# Variants of a nanobody against a bacterial DUF3291 domain-containing protein

Target, the DUF3291 domain-containing protein: MYVSVTGLKPKGFMGWIRFWVLTIPASRHAQNAEGVLLCAFTSRHHVQHTLTVWQSKDHMLAYRSSPNHVRAMQHFSKIGSGKVYGYETNAMPDWDEALAAWDQHGQEH

Starting nanobody, numbered sequentially along the chain: DVQLVESGGGLVQAGGSLRLSCAASGFTDSILLMYWGRQAPGKGREWVSGIRMKGGRPAYASSVKGRFTISRDNAKNTLYLQMNNLKPEDTALYYCARIDRPGFLNFVQYWGQGTQVTVSS

Predicted starting complex, target first:
Amino acid sequence: MYVSVTGLKPKGFMGWIRFWVLTIPASRHAQNAEGVLLCAFTSRHHVQHTLTVWQSKDHMLAYRSSPNHVRAMQHFSKIGSGKVYGYETNAMPDWDEALAAWDQHGQEH
Amino acid sequence: DVQLVESGGGLVQAGGSLRLSCAASGFTDSILLMYWGRQAPGKGREWVSGIRMKGGRPAYASSVKGRFTISRDNAKNTLYLQMNNLKPEDTALYYCARIDRPGFLNFVQYWGQGTQVTVSS
């Protein structure tokens, strides 16, 4: 199982609005992607987090390379700064586990 | 109340078969995903197989693919795991789990107590 955790701090109120305008369609594409098990969101300390869980890293990489995801990432880079972290696991994560890993190991994107 | 009740575990010789069942109750309309996990002695939890409740295809860990089959009965809210060609390394406590969406943009996990599967060589 592969876990992908993101966090993005949108710039201002307009950044927050743009984040959700981009995120809702992107989440529909992720939920229909081959090999996805879970797609969830939370907000913690003004950072907008996404959590996706995949059968394998290859499934996550195929989704990440998709035209829809590539276009979404181009728009997200304009609205704020963020970190990304992915890891292999044998157990379904909860938010506390995933966000601890993201906070400790996340790479700027 | 949310409840998950596993059954069907037991002792079986290598190469044998077992069928596990998991009956889910309580707020069953909020279930997004049901899955089987296992915990072998001296090891951490390992997810085994899962299925999304809507439009989902079965998913399997590589260690069980081709030997195990997950299925569901949505009318009974029951999850099944057919285990074939069992090996001693499949010995574990098998637990059913569910992921629910209790509100907007969040999820909660629930676990059953588990059923023991022991595979002798």

All structures and binding outcomes here were predicted by computation, and none came from an assay.

## CDR1 and CDR2 around target Leu37

Leu33Val and Tyr35Arg, applied to CDR1 of the starting nanobody, yielded a far looser predicted binder. In the starting design, the first baseline, Tyr35 lay against target Met92, while Leu33 grazed target Leu37 and Met92. The mutant could not be placed reliably, but a charge beside that greasy patch was a plausible cause.

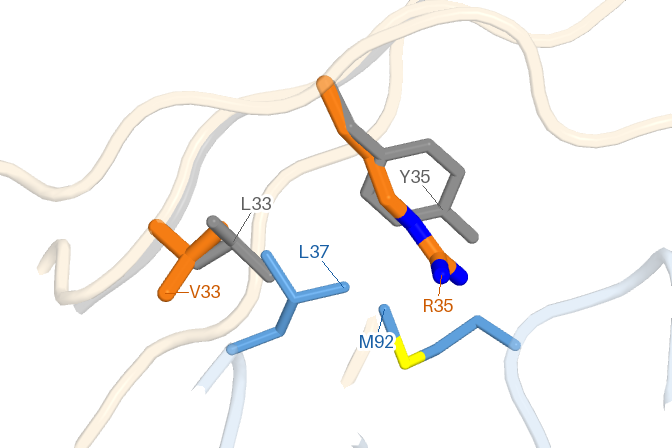
Tyr35Arg and Leu33Val laid onto the baseline pose near target Leu37 and Met92, with old side chains gray, new ones orange and target residues blue. The close-ups each come from a single predicted structure, whose polar contacts are dashed; only those that persist from model to model count as bonds in the text.

Under Arg52Ile in CDR2 and Arg101Glu in CDR3, predicted affinity dropped sharply. Arg52 had hydrogen-bonded to the backbone of target Gln31, which Arg101 only brushed. With no trustworthy pose, the loss of that bond could not be weighed against the charge reversal.

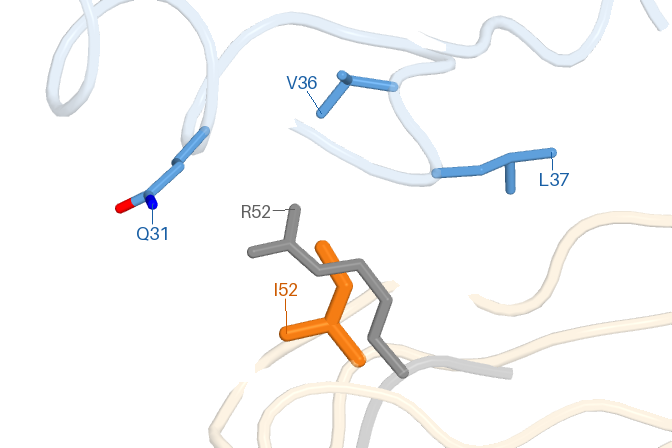
Arg52Ile beside target Gln31, Val36 and Leu37.

The complex bearing Arg52Val and Gly103Pro was predicted to be tighter, and this mutant became the baseline. Position 52 traded its bond to target Gln31 for packing against target Leu37, a natural partner for valine. Binder Lys54 and Arg101 gained hydrogen bonds to target Asn32 and the Cys39 backbone, respectively. Pro103 made no lasting contact but may have stiffened CDR3, so neither replacement could take sole credit.

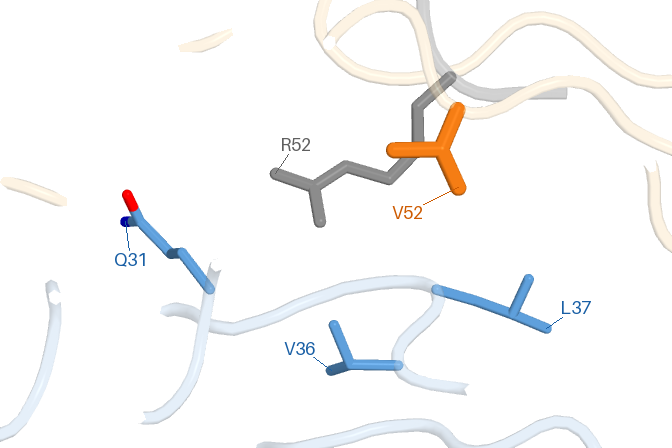
Arg52Val beside target Gln31, Val36 and Leu37.

## The CDR3 and CDR2 surfaces

Once Leu105Phe and Gln109Ile were introduced into CDR3, the nanobody became a weaker binder in the model. Phe105 kept the leucine's packing and main-chain hydrogen bond with target Phe41 and also reached target Trp20. Position 109 still only skimmed target Met92 and Pro93. These contacts did not explain the decline.

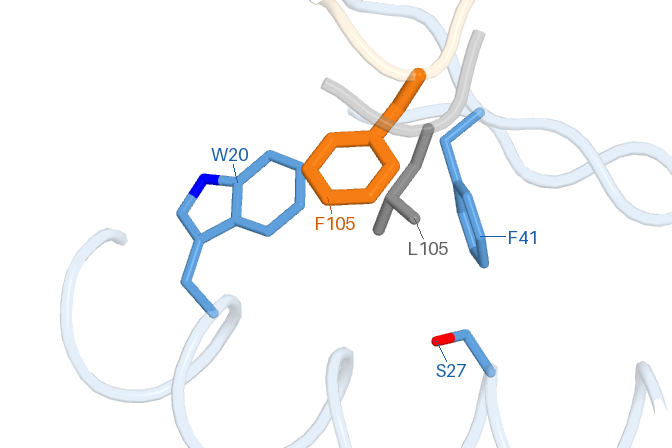
Leu105Phe with target Trp20, Ser27 and Phe41.

The predicted grip of the Val52Met, Lys54Leu mutant loosened. Met52 extended its packing from target Leu37 to Val36, but Leu54 could not make the lysine's hydrogen bond to target Asn32. Either extra bulk at 52 or an unpartnered hydrophobic group at 54 may have been unfavorable.

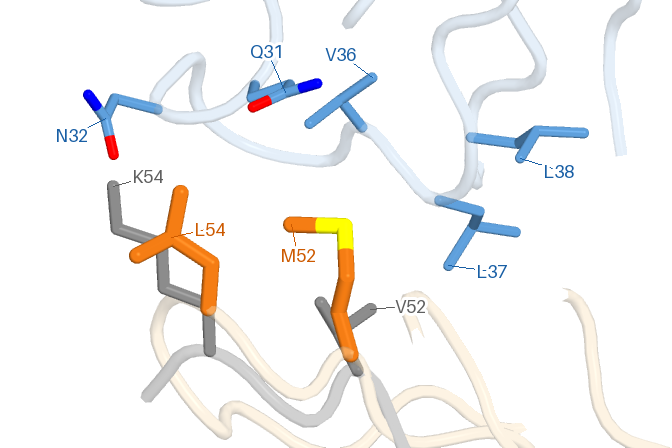
Val52Met and Lys54Leu with target Asn32, Val36 and Leu37.

Ala59Asn in CDR2 and Phe107Tyr in CDR3 yielded a looser predicted binder. Position 59 stayed against target Gln55. Tyr107 remained among target Leu38, Ala40, Leu51 and Trp95, adding a hydrogen bond to the target's Pro93 backbone. Binder framework residue Trp47 picked up target Met92, but binder Arg101 lost its bond to target Cys39. Burying a hydroxyl may have cost more than its new bond repaid.

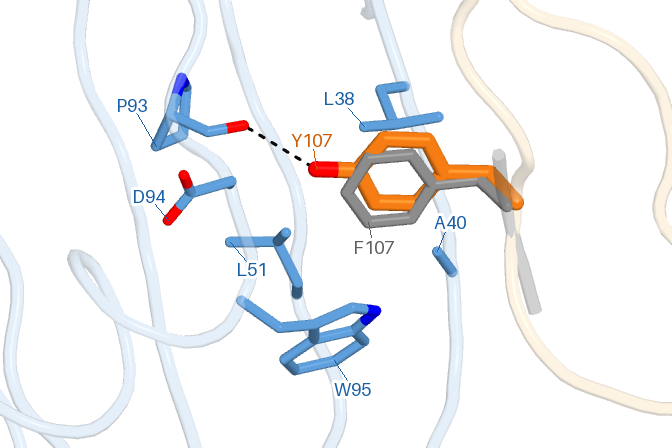
Phe107Tyr among target Leu38, Ala40, Leu51, Pro93 and Trp95.

## CDR1 over target Met92

Under Tyr35Met and Val52Leu, computed affinity fell steeply. The replacements removed the ring resting on target Met92 and lengthened the side chain against target Leu37. No dependable pose emerged, but since both new residues were hydrophobic, shape probably mattered as well as greasiness.

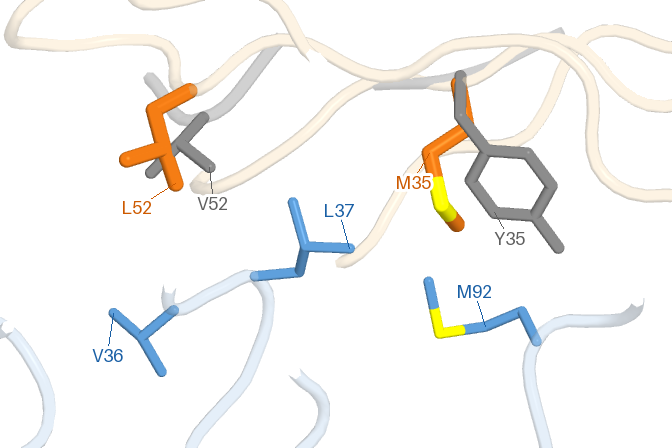
Val52Leu and Tyr35Met laid onto the baseline pose near target Val36, Leu37 and Met92.

The complex bearing Leu33Phe and Tyr35Phe was predicted to be much looser than the baseline, and its geometry was uncertain. A ring at 33 may have crowded target Leu37 and Met92, which the leucine had only grazed. Alternatively, the Tyr35 hydroxyl may have mattered in a way its packing on target Met92 did not reveal.

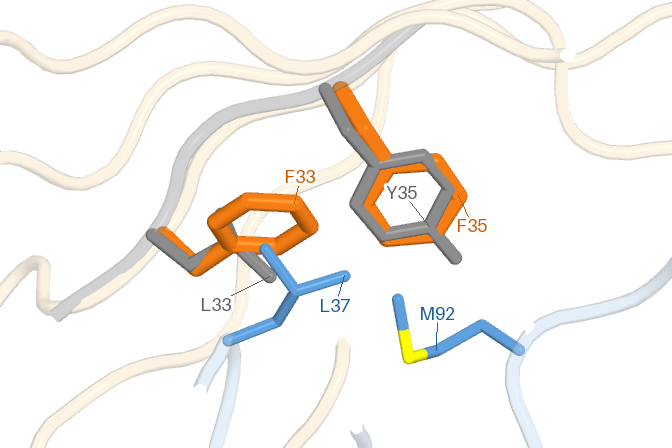
Leu33Phe and Tyr35Phe beside target Leu37 and Met92.

## CDR3 along the target strand from Leu38 to Thr42

With Arg101Leu and Phe104Gly introduced, the nanobody became a weaker predicted binder. Leu101 gave up the hydrogen bond to the target's Cys39 backbone, and Gly104 lost glancing contacts with target Trp20 and Phe41. The bonds from binder Leu105 to target Phe41 and from binder Asn106 to target Trp95 also went. Asn106 bonded to target Thr42 instead, and binder Leu32 and Leu33 settled on target Leu38 and Met92, suggesting a shifted interface.

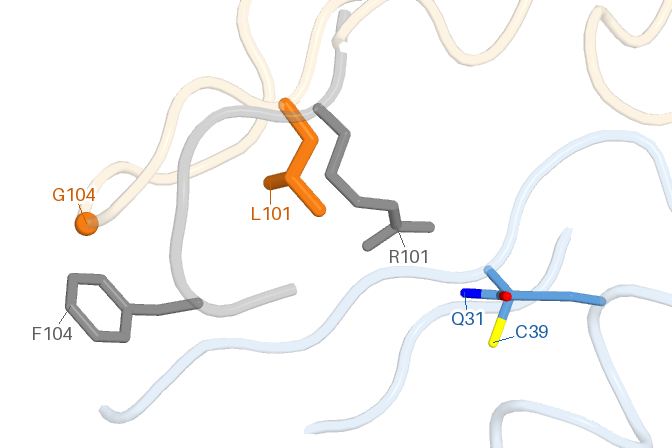
Arg101Leu and Phe104Gly with target Gln31 and Cys39.

The modelled grip of the Asn106Tyr, Phe107Val mutant loosened drastically. Asn106 had hydrogen-bonded to target Trp95, and Phe107 had occupied the pocket formed by target Leu38, Ala40, Leu51 and Trp95. Valine was probably too small to fill it, although no convincing pose was found and Tyr106 may have contributed.

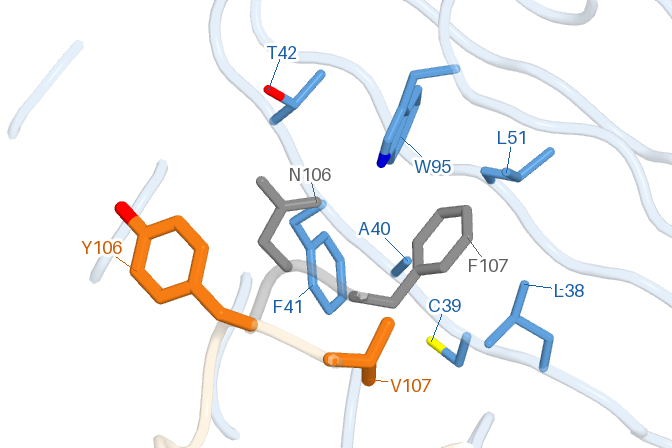
Phe107Val and Asn106Tyr with target Leu38, Ala40, Thr42, Leu51 and Trp95.

Ile99Ser and Leu105Met, applied to the baseline, gave a binder expected to hold less tightly. Ile99 had covered target Leu38 and Met92, whereas the small, polar serine scarcely reached Leu38. Met105 lost both packing and main-chain bonding with target Phe41. Binder Lys54 and Asn106 lost their hydrogen bonds too, and added packing by binder Leu32, Leu33 and Trp47 apparently did not compensate.

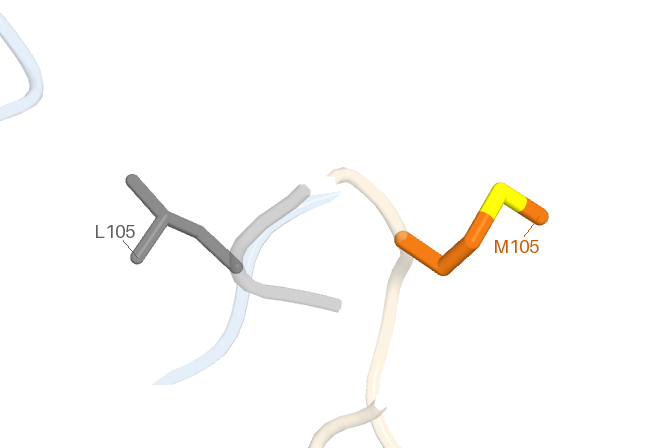
Leu105Met, with the old binder laid onto the new pose and no target residue near enough to draw.

## CDR2 near target Asn32 and the Trp95 pocket

Under Lys54Pro and Phe104Gly, predicted affinity held about steady, and the baseline was kept. Neither new residue engaged the target consistently, and hydrogen bonds to target Asn32, Cys39, Phe41 and Trp95 disappeared. In exchange, binder Arg57 bonded to the target's Val36 backbone, and binder Leu32 and Leu33 leaned on target Leu38 and Met92. Gains and losses seemed to cancel.

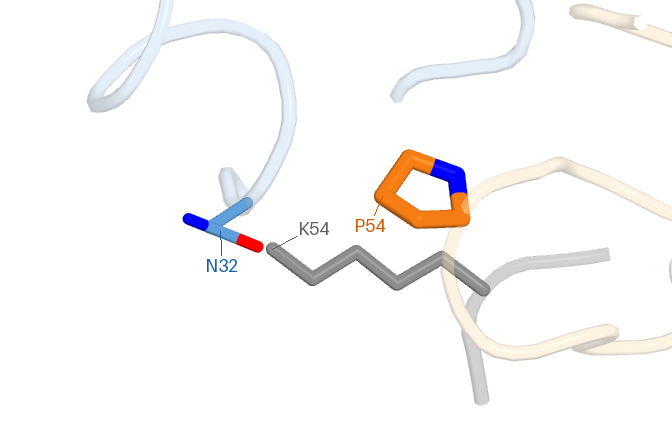
Lys54Pro beside target Asn32.

The complex bearing Phe104Tyr and Phe107Tyr was computed to be looser. Tyr104 lost the phenylalanine's faint contacts with target Trp20 and Phe41, while Tyr107 again kept its pocket and bonded to the target's Pro93 backbone. Two declines sharing Tyr107 suggested that this nonpolar site preferred phenylalanine, though neither isolated the replacement.

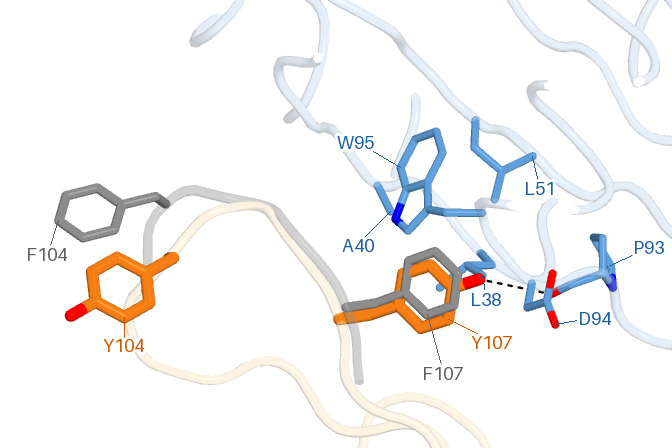
Phe107Tyr and Phe104Tyr with target Leu38, Ala40, Leu51, Pro93 and Trp95.

The expected grip of the Ala59Tyr, Phe107Val mutant slackened greatly, leaving no reliable pose. Tyrosine may have been too large where alanine met target Gln55. Still, both Val107 mutants had fared very poorly, consistent with the target's Trp95 pocket needing a full ring.

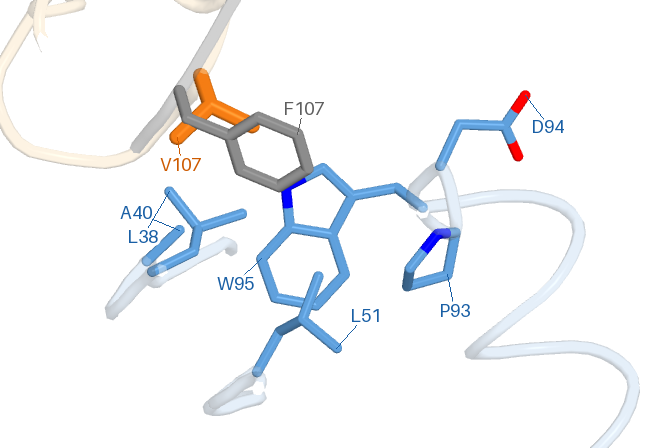
Phe107Val among target Leu38, Ala40, Leu51 and Trp95.

Lys54Pro and Gly56Asp, applied to CDR2, yielded a far tighter predicted binder, which became the baseline. Pro54 gave up the bond to target Asn32 and merely brushed it and Gln31, while Asp56, like the glycine, had no stable partner. Elsewhere, binder Arg57 bonded to the target's Gln31 backbone and binder Phe107 reached target Asp94. The pair may have favored a better loop conformation, since their own contacts did not account for the gain.

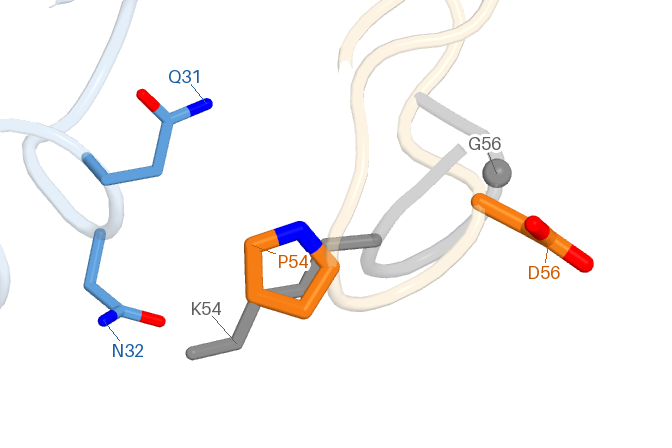
Lys54Pro and Gly56Asp near target Gln31 and Asn32.

## The surroundings of target Met92 and Phe41

Under Leu33Met in CDR1 and Pro102Gly in CDR3, computed affinity went up, and both were carried into the baseline. The longer, flexible methionine lay against target Leu37 and Met92, which leucine had hardly reached. Position 102 still had no regular contact, but glycine may have let CDR3 adjust: binder Phe104 met target Trp20, and binder Asn106 added a bond to target Thr42. Binder Ile99 and Phe107 stopped packing against target Leu38 and Asp94, respectively. The two replacements' contributions could not be separated.

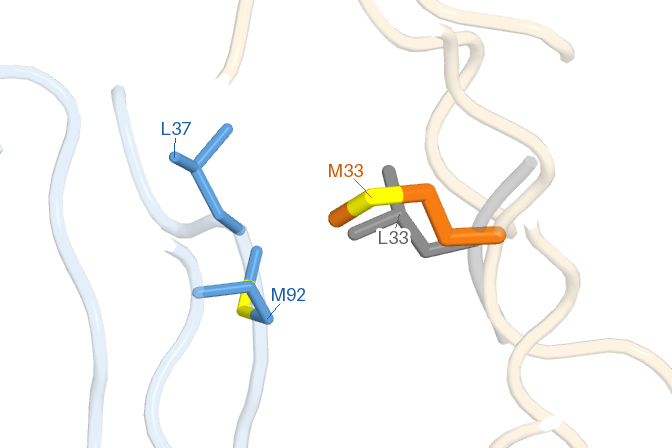
Leu33Met beside target Leu37 and Met92.

The complex bearing Leu105Ile and Gln109Phe was predicted to be far looser. Ile105 retained the contacts with target Trp20 and Phe41, and Phe109 gained packing against target Met92 and Asp94, as did binder Leu32 against target Leu38. However, binder Arg101 and Asn106 lost their bonds to target Cys39 and Thr42. CDR3 may have been strained, though the contacts hardly explained so large a drop.

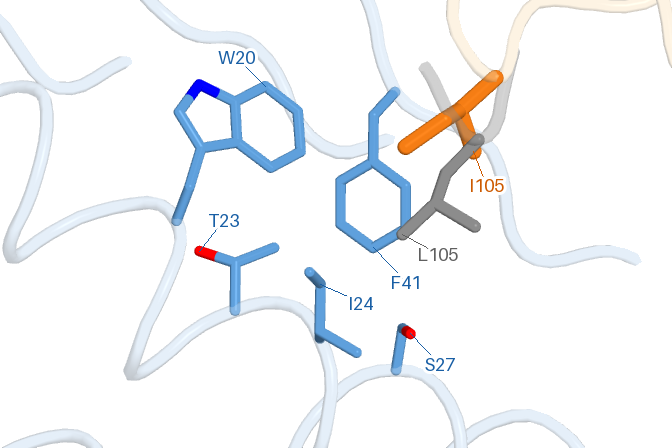
Leu105Ile with target Trp20, Thr23, Ile24, Ser27 and Phe41.

Once Met53Leu in CDR2 and Ile99Thr in CDR3 were introduced, predicted binding weakened. Position 53 lost its main-chain hydrogen bond to target Gln31, Thr99 left target Met92 and only grazed Leu38, and binder Phe104 came off target Trp20. Like serine, threonine seemed too small and polar for the surface beneath position 99.

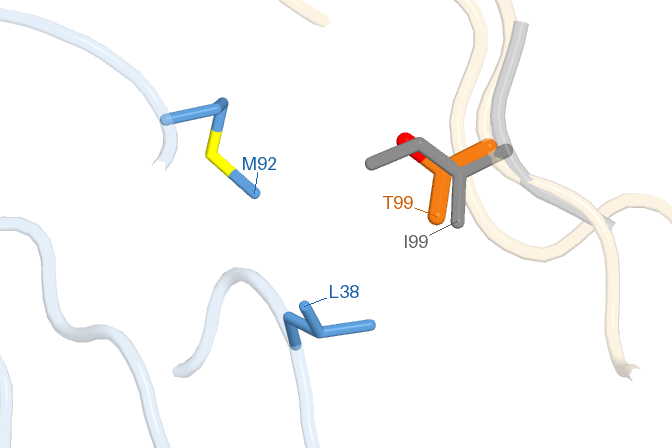
Ile99Thr beside target Leu38 and Met92.

## The whole interface

The best design carried Leu33Met, Arg52Val, Lys54Pro, Gly56Asp, Pro102Gly and Gly103Pro. It was predicted to bind far better than the start, with a confidently modelled interface.

Final sequence: DVQLVESGGGLVQAGGSLRLSCAASGFTDSILMMYWGRQAPGKGREWVSGIVMPGDRPAYASSVKGRFTISRDNAKNTLYLQMNNLKPEDTALYYCARIDRGPFLNFVQYWGQGTQVTVSS

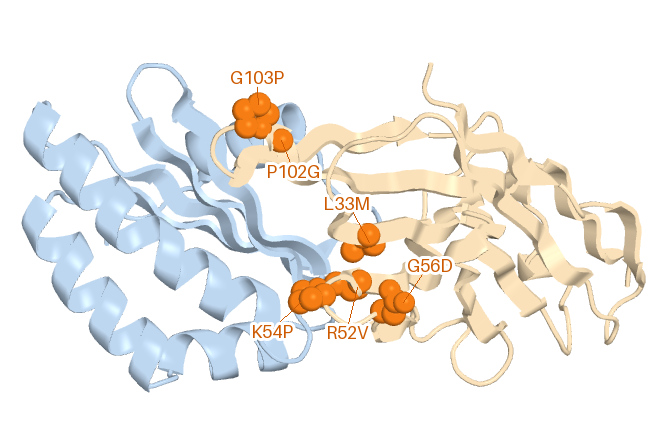
The final complex, with the target pale blue, the binder pale orange and side chains that differ from the start as orange spheres.

The predictions favored well-fitted hydrophobic side chains over target Leu37 and Met92: methionine at binder position 33, tyrosine at 35, valine at 52 and isoleucine at 99. Binder Trp47, never varied, covered the same patch and target Met1, with a main-chain bond to target Asn90. In CDR3, they favored Phe107 in the target's Leu38, Ala40, Leu51 and Trp95 pocket, and Leu105 against target Trp20 and Phe41.

Hydrogen bonds bordered this packing, from binder Arg101, Leu105 and Asn106 to the target's Cys39 to Thr42 strand, from Asn106 to target Trp95, and from binder Met53 and Arg57 to target Gln31. Pro54 with Asp56 was favored despite little direct contact, perhaps for loop shape.

The predictions argued against replacing Tyr35, Arg101 or Leu105, shrinking or hydroxylating Phe107, putting small polar residues at 99, enlarging Val52 or Ala59, and making 109 hydrophobic. Because every mutant carried two replacements, each of these single-position preferences remained an inference.